Q: The target is a secretion system C-terminal sorting domain-containing protein from the Bacteroidota/Chlorobiota group.

Its sequence is: MLPKEFALEQNYPNPFNPITTIKYDLPVDSRVSLVVFNILGQEVVMLANGEQKAGYRSVEWNASNVASGVYFYRLEACNFTSVKKLLLLR

The starting nanobody, numbered sequentially rather than by an antibody scheme, is: QVQLVESGGGLVQPGGSLRLSCAASGFTFSESFMNWVRQPPGKGLEWVSGISGDGEITTYADSVEGRFTIIRDNDKKMVYLQMTSLKTEDTAVYYCARYDITDDNEIETHEGQGTQVTVSS

The predicted pose of the binder on its target:
């Protein structure tokens, strides 16, 4: 069964060390961008970039090479945009 | 109104020490993750250090770990950056920063005016 609407979930676990999972819903085939930013707005990592089929999607982030602290992740899919905050405790 | 006011910058020699201060107002300070960021001459902003609202978690960029200590005083609504073993590479404008997400799911950034630190022989 496909999702009814676009959605971005809060990462789990949060706080995390050093691996967390980010889930999102695509009701239609979408061009997806999922990027993690630091507090300065600088890109830390691109977790997804490109065409994805509709469905319930999941991606892991292994943050072992970055400092503990607050980060943001932003999903862009078609016209949907959502941002959430995560806390890394290394 | 959120206000962040940095002070304590100055001219120091390499190997010297300096303590920066940040006075905060206009938000629930004890619940806010606070940060120091810096902008070296002709370069972009660089994150330096962060501290959780209760002070239990401190984080540092690799370039300053072991030399800088972030401290907060929730009663006085102050954040400090104790800098030791300063290098010429530490020359920058230093900003106290607060980062949050609004009820409208947008990122909100607040920084003070900055305080200049110059490390020169």
């Amino acid at each position: 069964m496909l999702p009814k609407e676009f959605a971005l979930e809060q990462n789990y676990p949060n706080p995390f060390n050093p691996i967390t999972t980010i889930k999102y819903d695509l009701p239609v085939d979408s061009r997806v961008s999922l990027v993690v930013f630091n507090i300065l707005g600088q890109e830390v990592v691109m977790l997804a970039n490109g065409e994805q089929k509709a469905g319930y999607r999941s991606v892991e982030w292994n943050a072992s090479n970055v400092a503990s602290g607050v980060y943001f992740y932003r999903l862009e899919a078609c016209n949907f945009t959502s941002v959430k905050k995560l806390l890394l405790l290394r | 109104q959120v206000q962040l006011v940095e002070s304590g910058g100055g001219l120091v020699q390499p190997g010297g020490s300096l303590r920066l201060s940040c006075a905060a107002s206009g938000f629930t300070f004890s619940e806010s993750f606070m940060n120091w960021v810096r902008q070296p001459p002709g370069k972009g902003l660089e994150w330096v250090s962060g501290i959780s609202g209760d002070g239990e978690i401190t984080t540092y960029a690799d370039s300053v770990e072991g030399r800088f200590t972030i401290i907060r005083d929730n009663d006085k609504k102050m954040v400090y950056l104790q800098m030791t073993s300063l290098k010429t590479e530490d020359t920058a404008v230093y900003y106290c920063a607060r980062y949050d997400i609004t009820d409208d799911n947008e990122i909100e950034t607040h920084e003070g005016q900055g305080t200049q630190v110059t490390v020169s022989s």

A: All structures and binding effects here are computed predictions, not experimental measurements.

Q: How does the first candidate, E31K+I57L+N105G, compare with the start?

A: It gives a predicted loss. In the starting binder, Ile57 rests against target Leu89, Asn105 hydrogen-bonds to the backbone of target Val83, and Glu31 has no steady partner. Glycine cannot make that side-chain bond, which may matter, but the candidate has no reliable pose to check.

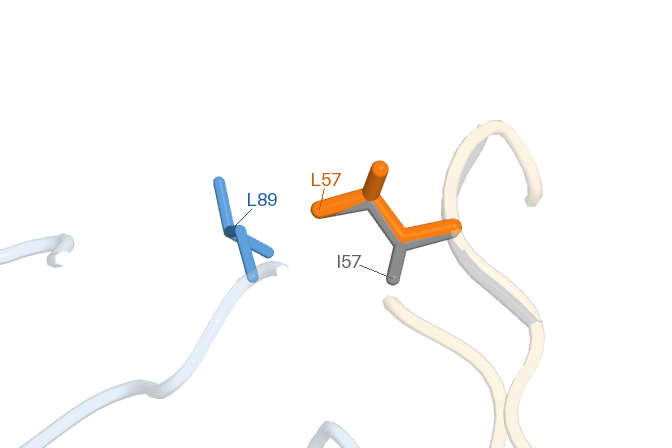
I57L is overlaid on the starting pose beside target Leu89, with the old side chain gray, the new one orange and the target blue. Throughout, dashed lines are the polar contacts of just the one model drawn; the text goes by what most predictions agree on, which may be fewer bonds.

Q: What about F33V+I57M+T59Q?

A: The predicted loss is large, and the binder cannot be placed with confidence. Its Phe33 normally covers target Val70 and Leu87, while its Ile57 and Thr59 meet target loop residues Leu89 and Ser68. Valine may cover too little, or the longer replacements may fit the loops poorly.

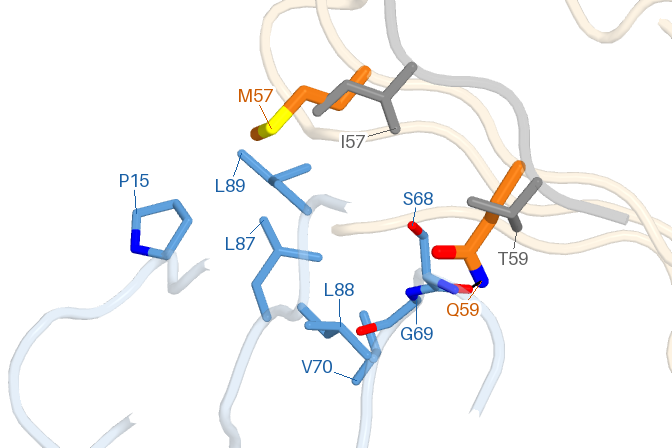
T59Q and I57M are shown with target residues including Ser68, Val70, Leu87 and Leu89.

Q: And N35G+Y99G+I107M?

A: This also brings a large predicted loss. The binder's Asn35 and Tyr99 lie against target Ile39, and its Tyr99 and Ile107 against target Phe72. No dependable pose emerges, but the glycines plausibly strip away the packing around these hydrophobic side chains.

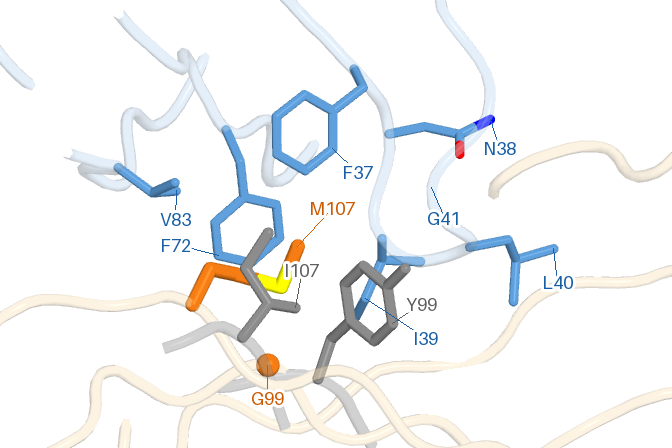
Y99G and I107M appear with target Phe37, Ile39, Phe72 and their neighbours.

Q: What does T59Y+Y99L+N105Y+I107Y do?

A: It leads to a large predicted loss, with the binding geometry unresolved. The binder gives up its aromatic ring beside target Ile39 and Phe72, and takes on bulky tyrosines where smaller residues meet target Ser68, Val83 and Phe72. Either lost packing or crowding could be responsible.

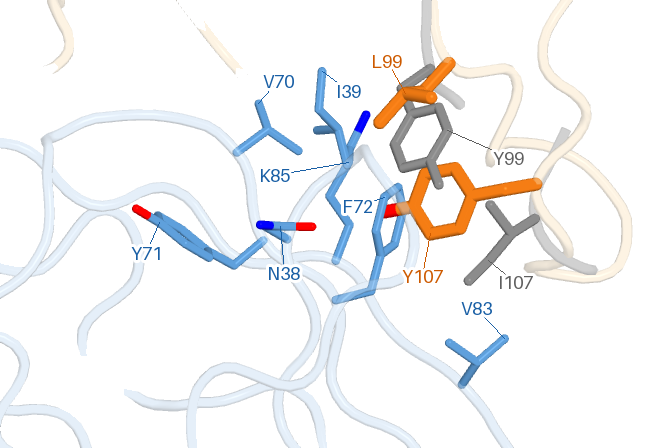
Y99L and I107Y are laid onto the starting pose near target Ile39, Phe72 and Val83.

Q: How does I57M+T59H+N105L fare?

A: Predicted binding is about unchanged, so the start remains the baseline. In a shifted pose, binder Met57 lets go of target Leu89, while binder His59 leaves target Ser68 for Pro15, Leu87 and Leu89. Binder Leu105 touches target Thr81 in place of asparagine's bond to Val83. The new packing may offset what is lost.

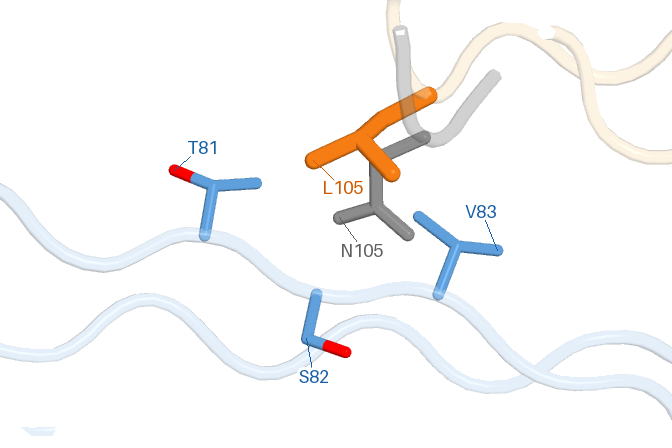
N105L is shown by target Thr81, Ser82 and Val83, with the old binder laid onto the new pose.

Q: What happens with F33E+N105R?

A: A predicted gain makes this the new baseline. Binder position 33 trades hydrophobic contact with target Val70 and Leu87 for a salt bridge to Lys85. Binder Arg105 lies against target Thr81, without the earlier bond to Val83. The pose moves, and binder Tyr99 also hydrogen-bonds to target Lys85. Pairing that positive lysine with glutamate is a plausible benefit, though neither swap is tested alone.

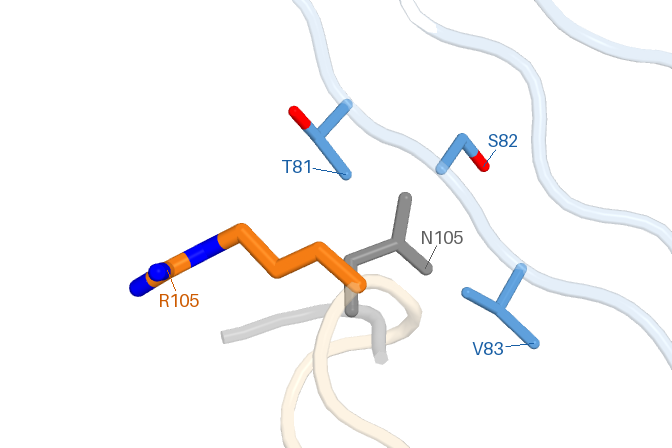
N105R appears beside target Thr81, Ser82 and Val83, with the old binder superimposed on the new pose.

Q: From there, what about E33F+D54N+D104S+R105D?

A: The result is a predicted loss. Binder Phe33 returns to target Val70 and Leu87 at the expense of its salt bridge, and binder Ser104 lacks the backbone bonds that Asp104 makes to target Ser82 and Val83. A new hydrogen bond from binder Asp105 to target Ser82 apparently falls short of compensating. Binder position 54 has no steady contact either way.

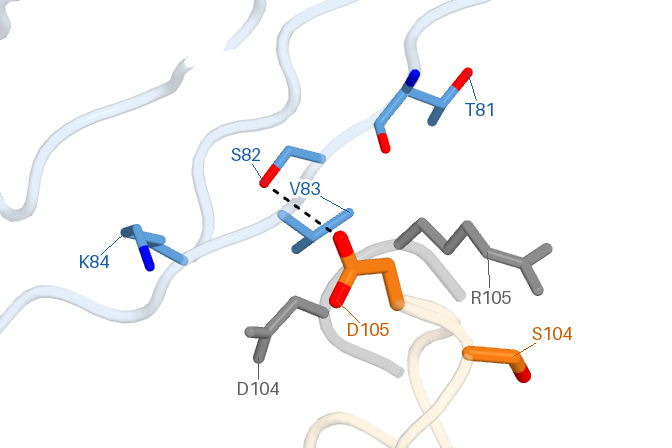
R105D and D104S are drawn with target Thr81 through Lys84.

Q: And D104K+R105G+T109E?

A: That is a predicted loss too. As the pose shifts, binder Lys104 loses the backbone bonds to the target strand, and binder Gly105 only grazes target Val83. Binder Thr109 sits against target Ile39 and Leu40, but its replacement holds neither, perhaps because a charged glutamate suits that greasy loop poorly.

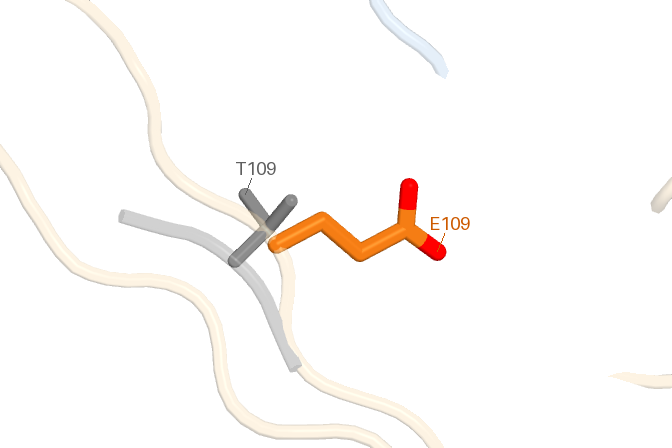
T109E is shown with the old binder laid onto the new pose and no target residue close enough to draw.

Q: What comes of E33L+Y99R+R105E?

A: A large predicted loss follows, with no trustworthy pose. In the baseline, binder Glu33 and Tyr99 both engage target Lys85. Leucine cannot form the salt bridge, and arginine would bring a like charge near that lysine. The charge reversal beside target Thr81 may also contribute.

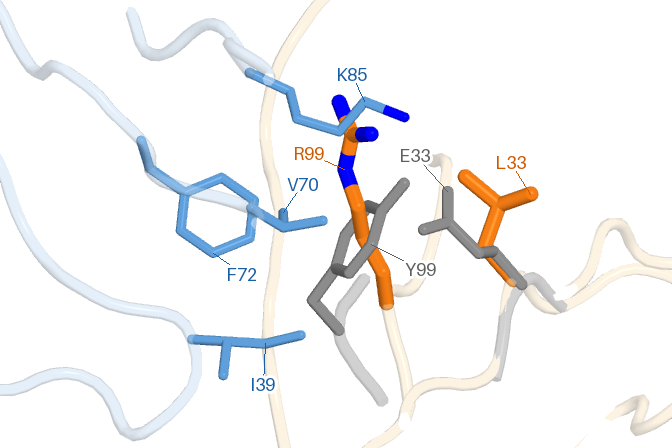
Y99R and E33L are overlaid on the baseline pose with target Ile39, Val70, Phe72 and Lys85.

Q: How about I107V+T109I?

A: The prediction stays roughly level, and the baseline is kept. Binder Val107 retains target Phe72 and adds Phe37, while binder Ile109 retains target Ile39 but drops Leu40. These nonpolar swaps seem to redistribute the packing without improving it.

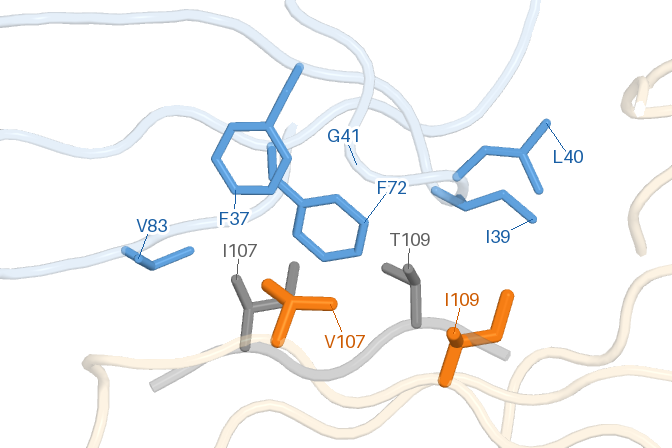
T109I and I107V are shown with target residues including Phe37, Ile39, Leu40 and Phe72.

Q: What does N35P+I101L+T109S give?

A: It gives a large predicted loss and no settled placement. In the baseline, binder Asn35 and Thr109 touch target Ile39, and binder Ile101 meets target Phe72 and Val83. Proline may distort the nanobody strand carrying position 35, though its effect cannot be separated from the others.

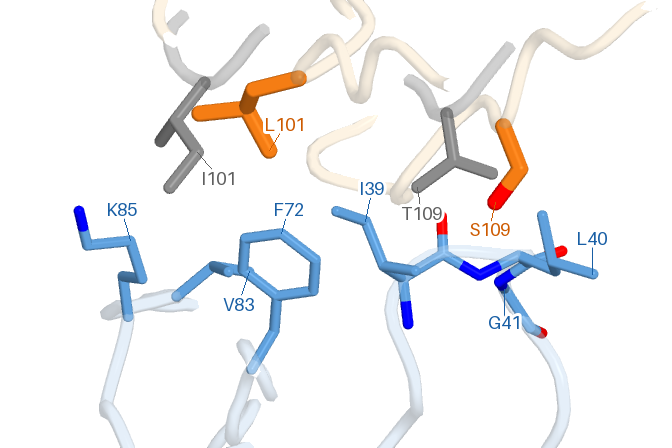
I101L and T109S are laid onto the baseline pose near target Ile39, Leu40, Phe72 and Val83.

Q: And Y99E+R105K+I107D?

A: Again the predicted loss is large. The binder's Tyr99 and Ile107 both cover target Phe72, and its Arg105 meets target Thr81. The new pose is uncertain, but burying carboxylates against a phenylalanine would probably be costly, since they must shed water to get there.

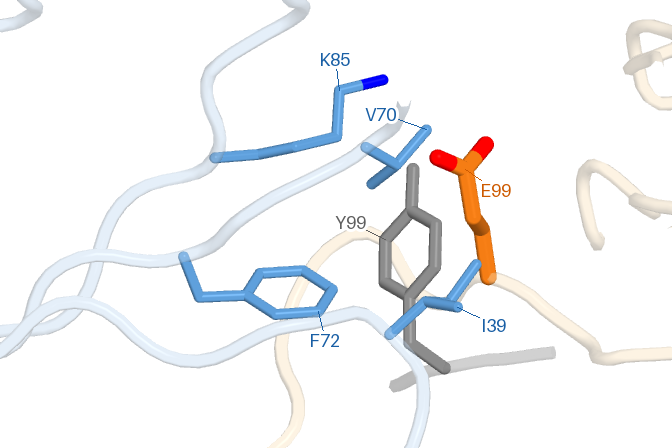
Y99E is overlaid on the baseline pose among target Ile39, Val70, Phe72 and Lys85.

Q: Where does D104S+R105N+I107V land?

A: It yields a predicted gain and becomes the baseline, keeping Glu33 in the binder. The restored Asn105 hydrogen-bonds to the target backbone at Thr81 and Val83, and binder Val107 reaches target Phe37 as well as Phe72. Together these may outweigh the backbone bonds lost at binder position 104. Valine also appears in an earlier level candidate, so it cannot simply take the credit.

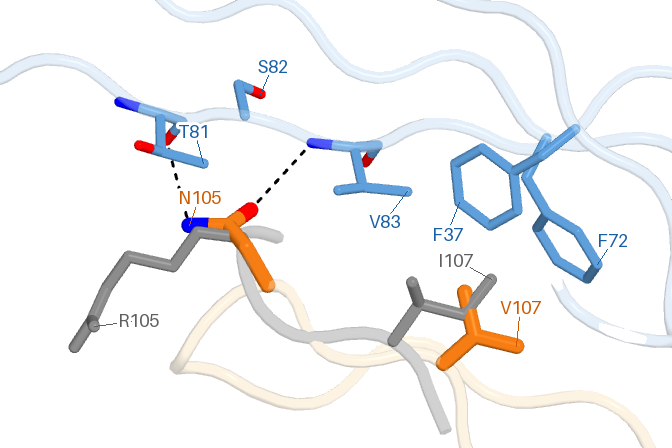
R105N and I107V appear with target Phe37, Phe72, Thr81, Ser82 and Val83.

Q: What about Y99R+N105Y+V107K?

A: This candidate suffers a large predicted loss and has no convincing pose. Positive charges replace binder side chains that cover the target's nonpolar Phe37, Ile39, Val70 and Phe72, a likely mismatch. Tyrosine at binder position 105 also lacks the amide that bonds to the target backbone.

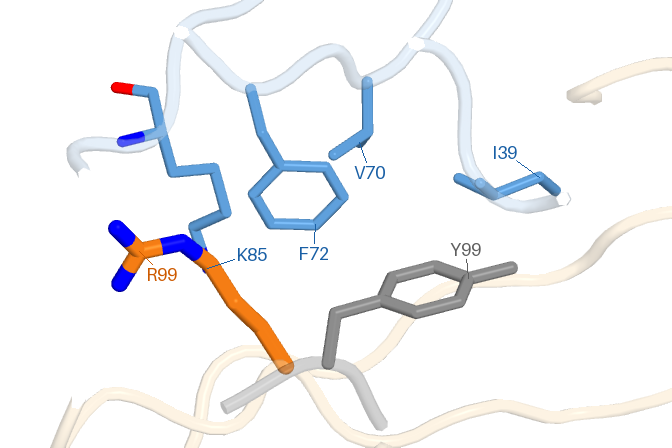
Y99R is laid onto the baseline pose beside target Ile39, Val70, Phe72 and Lys85.

Q: How does N35V+V107W do?

A: It shows a large predicted loss. In the baseline, binder Asn35 only brushes target Val70, and binder Val107 sits on target Phe37 and Phe72. Tryptophan might crowd this arrangement, or the asparagine might support the binder's own shape. Without a reliable pose, the contacts do not settle it.

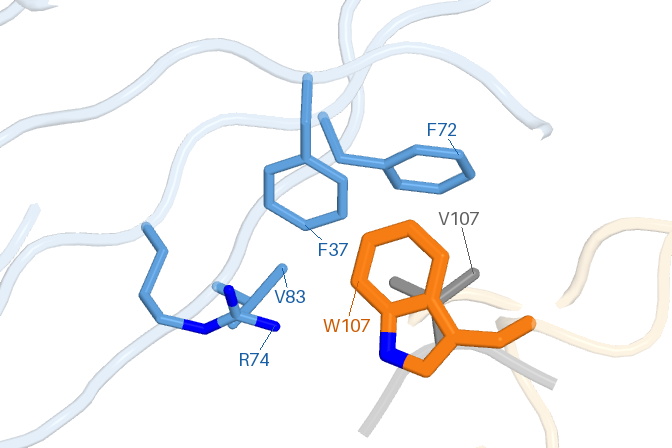
V107W is overlaid on the baseline pose with target Phe37, Phe72, Arg74 and Val83.

Q: And E33Q+I101D?

A: Another large predicted loss results, with the placement unclear. Glutamine removes the charge that pairs binder position 33 with target Lys85. Aspartate puts a charge where binder Ile101 nestles against target Phe72 and the strand from Val83 to Lys85. Either could be damaging.

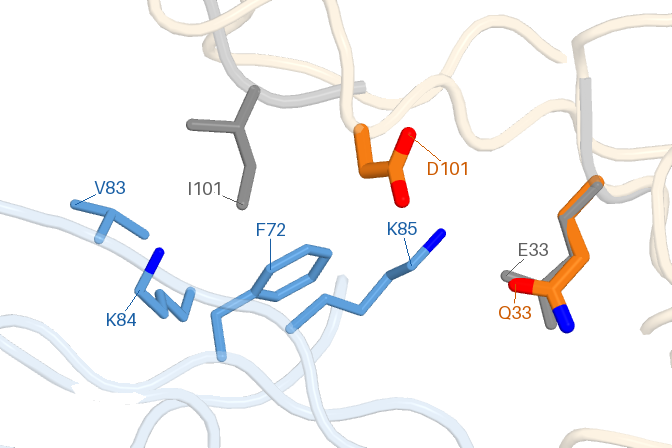
I101D and E33Q are set on the baseline pose beside target Phe72, Val83, Lys84 and Lys85.

Q: What is the effect of E31K+E33F+D103S+N105D?

A: The effect is a large predicted loss, and no pose is dependable. Binder Glu31 and Asp103 have no steady partners, so suspicion falls on the other swaps. Phenylalanine cannot form a salt bridge with target Lys85, and aspartate, unlike asparagine, cannot donate a side-chain hydrogen bond to the target backbone.

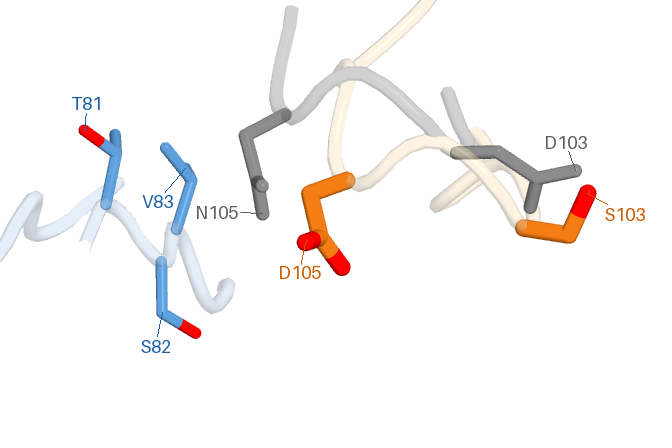
N105D and D103S are overlaid on the baseline pose near target Thr81, Ser82 and Val83.

Q: How does I101L+N105R+V107W+T109I turn out?

A: It produces a large predicted gain, and all four swaps enter the baseline. In a shifted pose, binder Trp107 keeps valine's contacts with target Phe37 and Phe72, extends to Gly41 and Val83, and hydrogen-bonds to the Ile39 backbone. Its broad ring and NH group seem well suited to this site.

Binder Ile109 packs against target Ile39, which threonine only skims, and binder Val37 and Leu45 pick up target Leu40. Binder Leu101 keeps target Phe72 and Val83, while binder Arg105 touches target Thr81 without asparagine's bonds. V107W and I101L each also occur in a large predicted loss alongside a swap of binder Asn35, so context appears to matter.

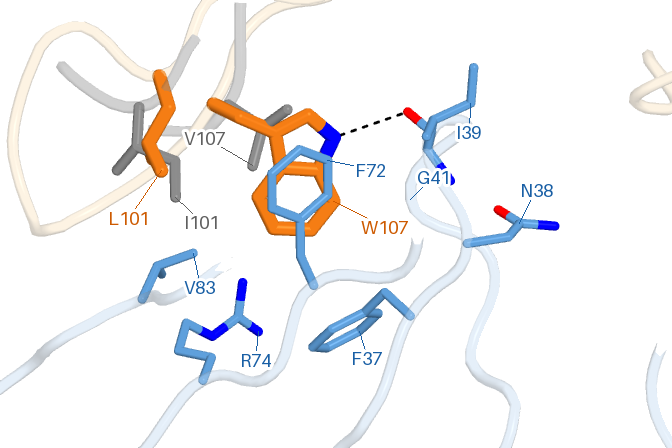
V107W and I101L are shown with target residues including Phe37, Ile39, Gly41, Phe72 and Val83.

Q: What about T59S+R105K?

A: The predicted loss is large, so the baseline stands. Binder Ser59 stays on target Ser68 and bonds to its backbone, but loses Gly69. Binder Lys105 makes only glancing contact with target Thr81 and Val83, and binder Leu45 slips off target Leu40. Looser packing may contribute, but these modest changes do not fully explain the size of the drop.

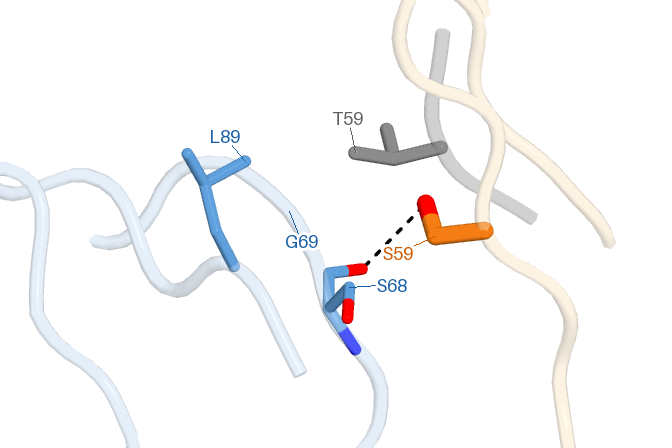
T59S appears with target Ser68, Gly69 and Leu89.

Q: Which design is best overall?

A: The one carrying F33E+I101L+D104S+N105R+I107W+T109I relative to the start, with a large predicted gain and a confidently modelled interface.

Its sequence is: QVQLVESGGGLVQPGGSLRLSCAASGFTFSESEMNWVRQPPGKGLEWVSGISGDGEITTYADSVEGRFTIIRDNDKKMVYLQMTSLKTEDTAVYYCARYDLTDSREWEIHEGQGTQVTVSS

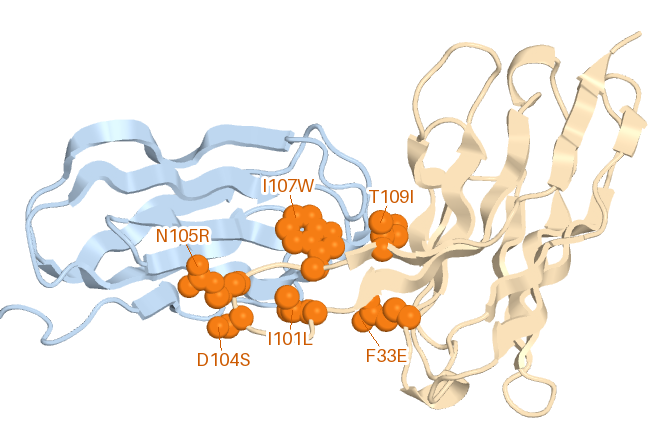
The final complex is shown with the target pale blue, the binder pale orange and side chains that differ from the start as orange spheres.

Q: What does this target want from a binder?

A: The predictions favor broad hydrophobic cover over target Phe37, Ile39, Phe72 and Val83, supplied by the binder's aromatic Tyr99 and Trp107 and aliphatic Leu101 and Ile109. Binder Val37, Leu45 and Trp47 extend that cover around target Ile39 and Leu40.

They also favor acidic partners for the target's positive charges, with binder Glu33 at target Lys85 and binder Asp62 at target Arg90. Along the target strand, binder Ser104 pairs backbone to backbone with target Val83, and binder position 105 takes arginine or asparagine depending on context. Binder Thr59 fits the target loop at Ser68 and Gly69.

They disfavor charged side chains at binder positions 99, 101, 107 and 109, and every candidate replacing binder Tyr99 or Asn35 shows a large predicted loss. Since the swaps always come in groups, these preferences are best read as support for combinations of residues.